Sequence variants of a nanobody against a beta-lactamase hydrolase-like protein

The target is the beta-lactamase hydrolase-like protein phosphatase-like domain-containing protein from Alphaproteobacteria.

Target sequence: MSDFRFVTESLSVSPQVDPADMARAAAQGFVLVINNRPDGEDPGQPSSASVEAAARAAGMDYLHVPVRGGPTPDQVEIMRAAFEAAGGPVLAFCRSGTRSIVTWSIGQALAGVDRETLVAQGYAAGYDLSGVLPA

Starting nanobody, numbered sequentially rather than by an antibody scheme: EVQLLESGGGLVQPGGSLRLSCAASGFDDDYYFPSWVRQAPGKGPEWVSGIYLYYGTTYYADSVKGRFTISRDNSKNTLYLQMNSLRAEDTAVYYCARQSDLRIGSTLDYRGQGTLVTVSS

Predicted structure:
């Protein structure tokens, strides 16, 4: 059972999910699943296509924005636009959830949310963002 | 697989300078925060400096601020640490490292074999 980590009313993040988790995500009210993980990182990793099929079957939208290393500015903007367009809470995942919450946090900082707020939101979700965002 | 190789260490007098290098390969999975960590004899590891990939912003431990400068050559995937005004307490094995998992309680995923810096008259 994957651990959906609350960040804000608009976002939860998770380590790698299974296709079977998508029904539970939909039951919790998520409307969009974002996959920040490139296919083929680990043996036995569910493909993006398999998670997408399960997400759509459960009635959610799906977006694959694979992040390698740190996100690019284009990826930050794609994520920010997706959050704005979603109309409900988003579930984003990668291997550990790190790439998902980092990419989100950079977009939030660019939109004017102060560093202290973002670091606190990360901490409550179980992530240390103190080293990610400029002081 | 990520591989990190440190070089540039040696013996230097107090007040001297050294430049450390870290050649890196295989950064392609999680978020990475390239950094330098040092471990003095008989002590635990101490974070020294890091760079954020997105902004290129540099950060330093208070003990080295103003004396050390971290930089990166993106074209060669090489991390540098310029160490000036060296002191005896800077004596340590220096490691370059990365952090791919920011979950609270996680440790650095990778570090190299290290390069010894000895500051002694």

All structures here are predictions, and each binding outcome is computed from the modelled interface rather than measured.

The first trial combines Tyr52→Phe/Asp101→Tyr. Binder Tyr52, in CDR2, rests against target Gly131 and Val132, while Asp101, in CDR3, only grazes target Ser96 and Thr98. Predicted affinity falls sharply, and the starting design remains the parent sequence. The variant cannot be placed reliably on the target, so no contacts explain the loss and neither change can be blamed alone.

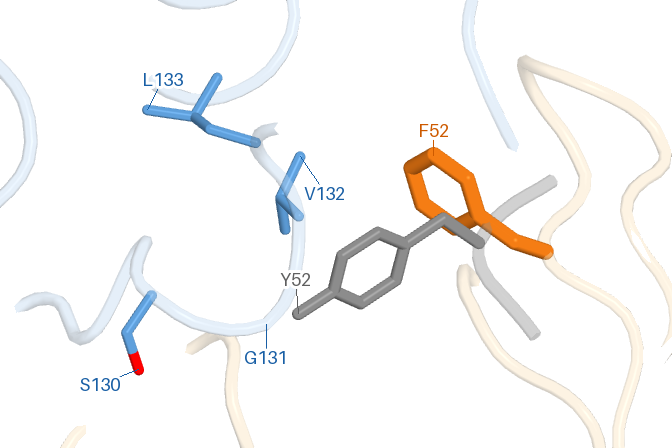
Tyr52→Phe is shown with the old side chain in gray, the new one in orange and target Ser130, Gly131, Val132 and Leu133 in blue. Each close-up shows one of several predicted models, with close polar atoms joined by dashes; only those that persist from model to model count as bonds in the text.

Trial 2, Tyr59→Trp, alters a CDR2 residue in marginal contact with target Leu133 and Pro134. Computed binding is essentially unchanged, and tyrosine stays. The tryptophan lies against target Gly131, a contact that apparently adds little.

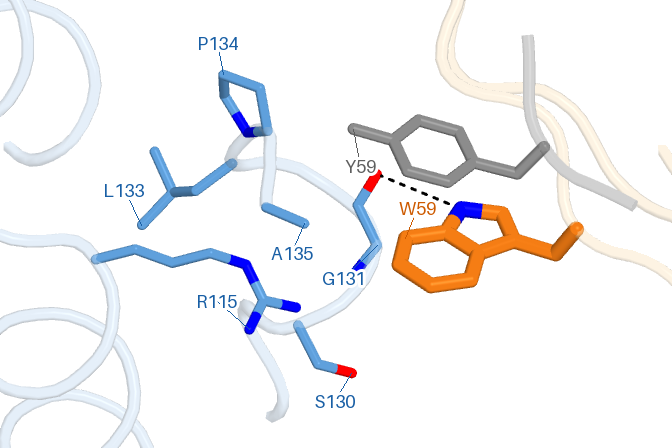
Tyr59→Trp is shown near target Arg115, Gly131, Leu133 and Pro134.

In trial 3, Tyr55→Phe removes the hydroxyl from a CDR2 ring that sits against target Pro134. Predicted affinity rises, and the change enters the parent sequence. Phe55 retains the proline contact and also reaches Ile106 on a target helix. This nonpolar surface probably suits a ring with no polar group to strip of water.

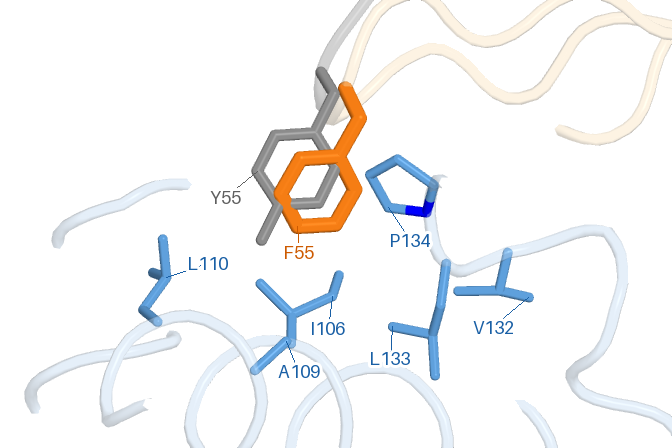
Tyr55→Phe is shown with target Ile106, Ala109, Leu110 and Pro134.

Trial 4 makes Tyr52→Ser, where the tyrosine now touches target Ile106 and Val132. Computed binding goes up, so serine is carried forward. Ser52 keeps only Val132, and binder Phe33 loses its own contact with that residue. However, binder Phe55 gains target Leu110, and binder Tyr59 forms a hydrogen bond to the backbone of target Leu133. A smaller residue may let the rest of CDR2 settle closer.

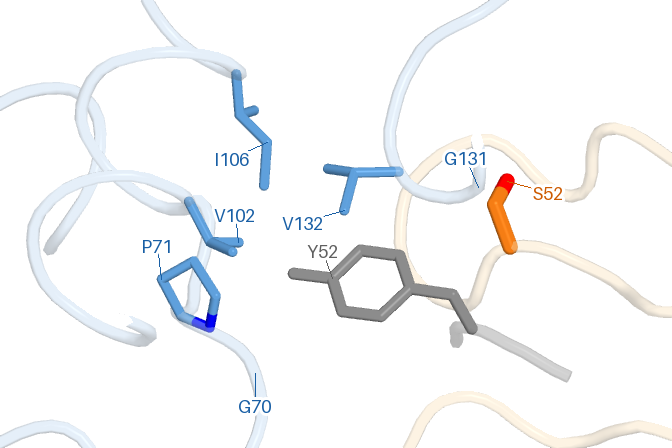
Tyr52→Ser is shown with target Val102, Ile106, Gly131 and Val132.

Phe33→Ile, in trial 5, replaces a CDR1 ring that contacts target Gly131. Predicted affinity increases, and this variant becomes the parent sequence. Ile33 still meets Gly131, while binder Asp30 gains a main-chain hydrogen bond with target Gly69, and binder Asp29 comes against target Glu41 despite their like charges. The compact side chain may allow CDR1 to seat better overall.

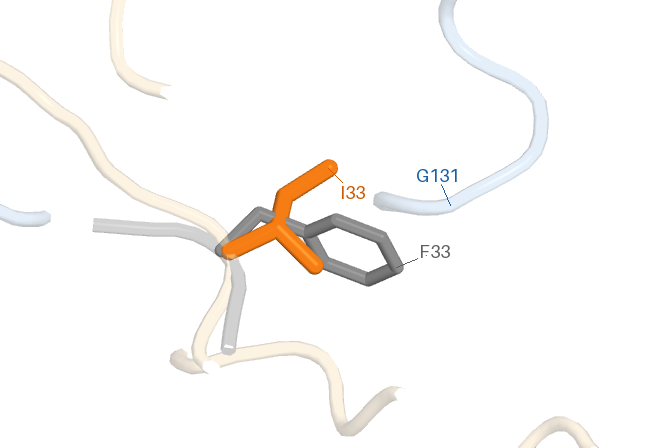
Phe33→Ile is shown beside target Gly131.

Trial 6, Phe55→Gly, removes a ring that touches target Ile106, Ala109, Leu110, Leu133 and Pro134. Computed binding goes down steeply, and Phe55 is retained. Glycine makes no lasting contact, and in CDR1 the links from Asp29 to target Glu41 and Arg99 and from Asp30 to target Gly69 disappear. The ring probably both covers a hydrophobic patch and steadies the binder's orientation.

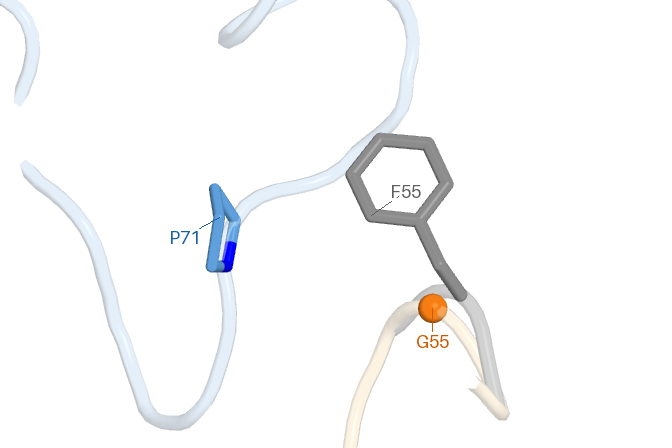
Phe55→Gly is shown with target Pro71, with the old binder superimposed on the new pose.

Trial 7 changes the same ring, on the same patch, by Phe55→Trp. With predicted affinity about level, the parent sequence stands. Tryptophan keeps target Ile106, Ala109, Leu110 and Pro134 but not Leu133. Binder Tyr54 loses target Leu110, and binder Asp30 loses its bond to target Gly69. The patch seems to accept a larger aromatic group without rewarding it.

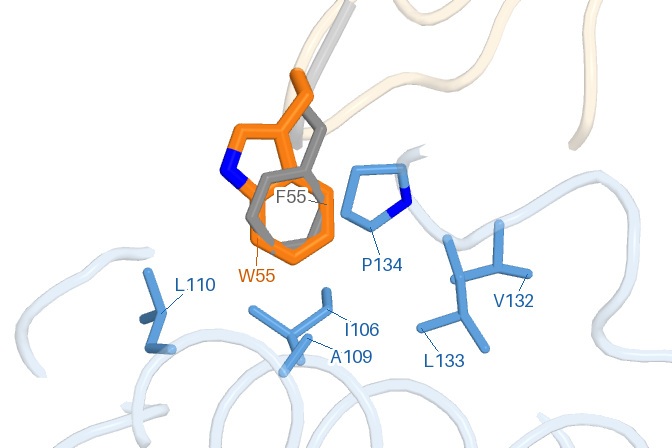
Phe55→Trp is shown among target Ile106, Ala109, Leu110, Leu133 and Pro134.

Trial 8 pairs Asp28→Asn/Tyr59→Phe. Asp28, in CDR1, only brushes target Gly69, whereas Tyr59 lies on target Gly131 and hydrogen-bonds to Arg115 and the backbone of Ser130 and Leu133. Predicted affinity rises, and both changes are kept. Asn28 lightly touches target Arg95, and Phe59 stays on Gly131 without the hydrogen bonds. Binder Thr57 now bonds to the Leu133 backbone and meets target Ala135, while the CDR1 contacts gained in trial 5 loosen. Thr57 may compensate for the hydroxyl, and a less acidic CDR1 may help near target Glu41, but the two changes cannot be credited separately.

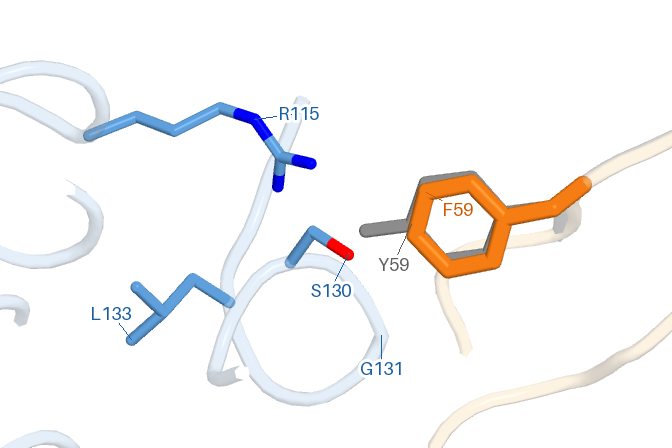
Tyr59→Phe is shown with target Arg115, Ser130, Gly131 and Leu133.

In trial 9, Phe59→Glu exchanges the ring on target Gly131 for an acidic side chain. Predicted affinity decreases, and the change is dropped. Glu59 forms a salt bridge with target Arg115, but the Gly131 contact is gone and binder Thr57 loses target Ala135. The charge pair probably does not repay the lost packing and the cost of desolvation.

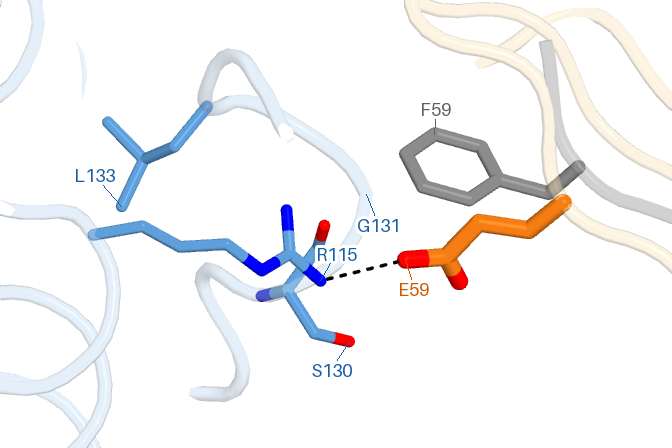
Phe59→Glu is shown near target Arg115, Ser130, Gly131 and Leu133.

Trial 10, Arg103→Ile, concerns a CDR3 residue lying along target Ser96 and Tyr127. Computed binding holds steady, and arginine remains. Ile103 touches only Tyr127, while binder Ile104 picks up target Asp128. This suggests that the positive charge is dispensable here.

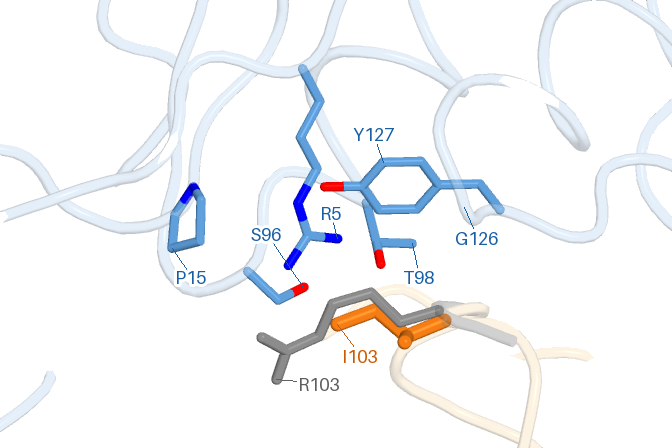
Arg103→Ile is shown with target Ser96, Thr98, Gly126 and Tyr127.

Ser100→Leu, in trial 11, enlarges a CDR3 residue that scarcely reaches target Thr98. There is no appreciable shift in predicted affinity, and serine stays. Leu100 finds no consistent partner, although binder Asp29 regains contact with target Glu41. The added bulk probably lies outside the interface.

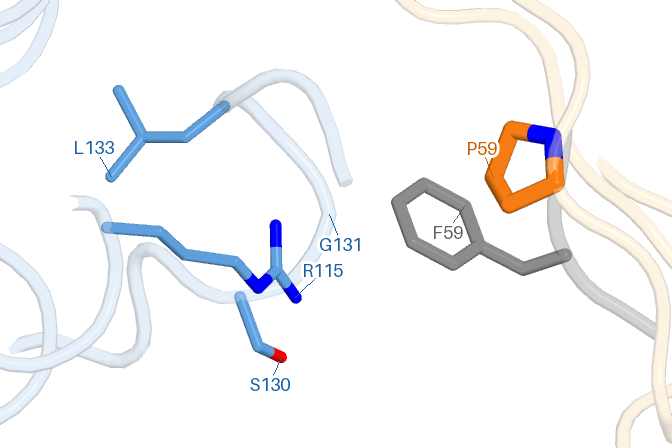
Ser100→Leu is shown with no target residue close enough to draw.

Trial 12 makes Leu102→Asn in CDR3. The leucine rests on target Thr98, and its backbone hydrogen-bonds to Thr98 and to the backbone of target Asp128. Computed binding goes down, leaving the parent sequence as it was. Asn102 still touches Thr98 and adds a bond to the Asp128 backbone, but loses the bond to Thr98. Binder Tyr31 also leaves Thr98, and binder Asp29 trades target Pro38 and Arg68 for Glu41. A nonpolar side chain may hold CDR3 and CDR1 in place better than the extra hydrogen bond does.

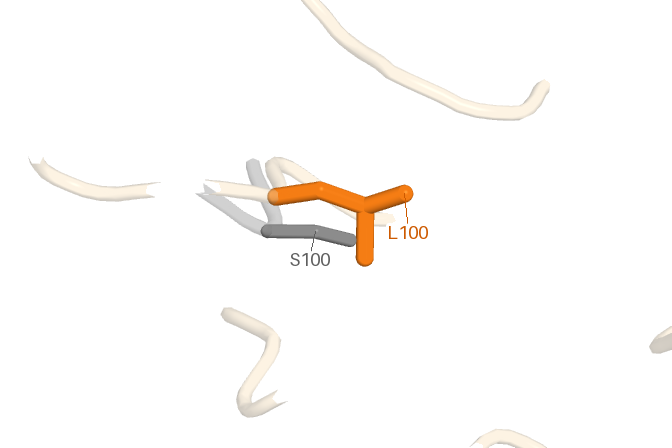
Leu102→Asn is shown with target Thr98, Val102, Asp128, Leu129 and Val132.



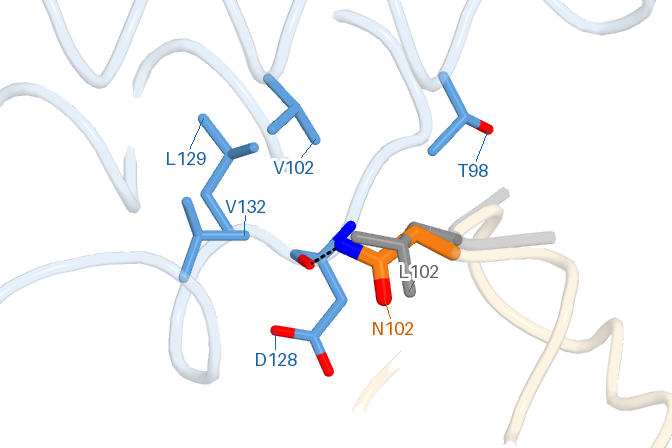

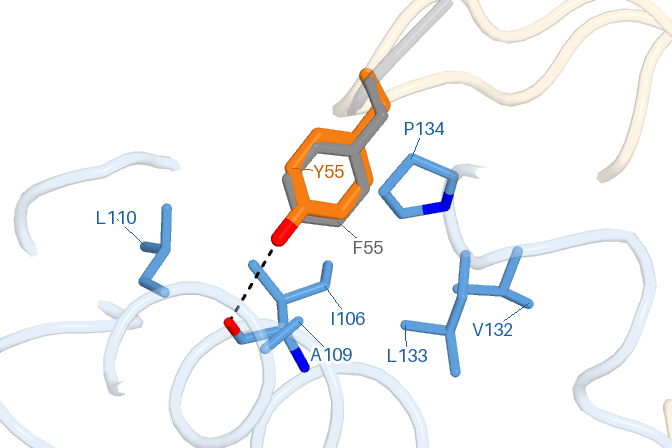



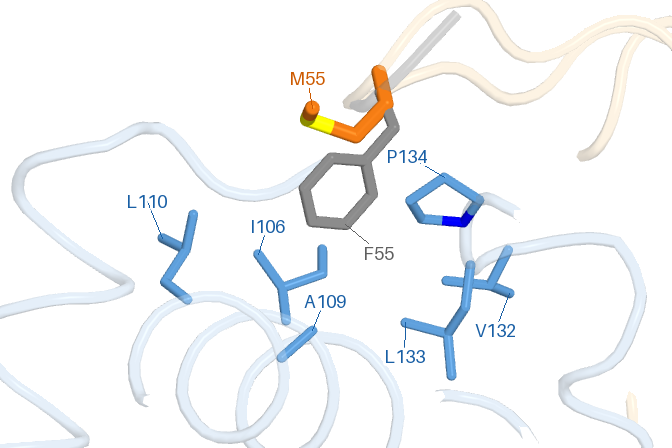

EVQLLESGGGLVQPGGSLRLSCAASGFNDDYYIPSWVRQAPGKGPEWVSGISLYFGTTFYADSVKGRFTISRDNSKNTLYLQMNSLRAEDTAVYYCARQSDLRIGSTLDYRGQGTLVTVSS



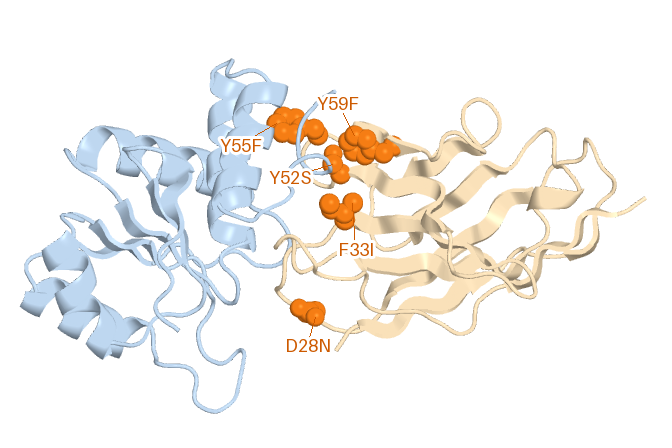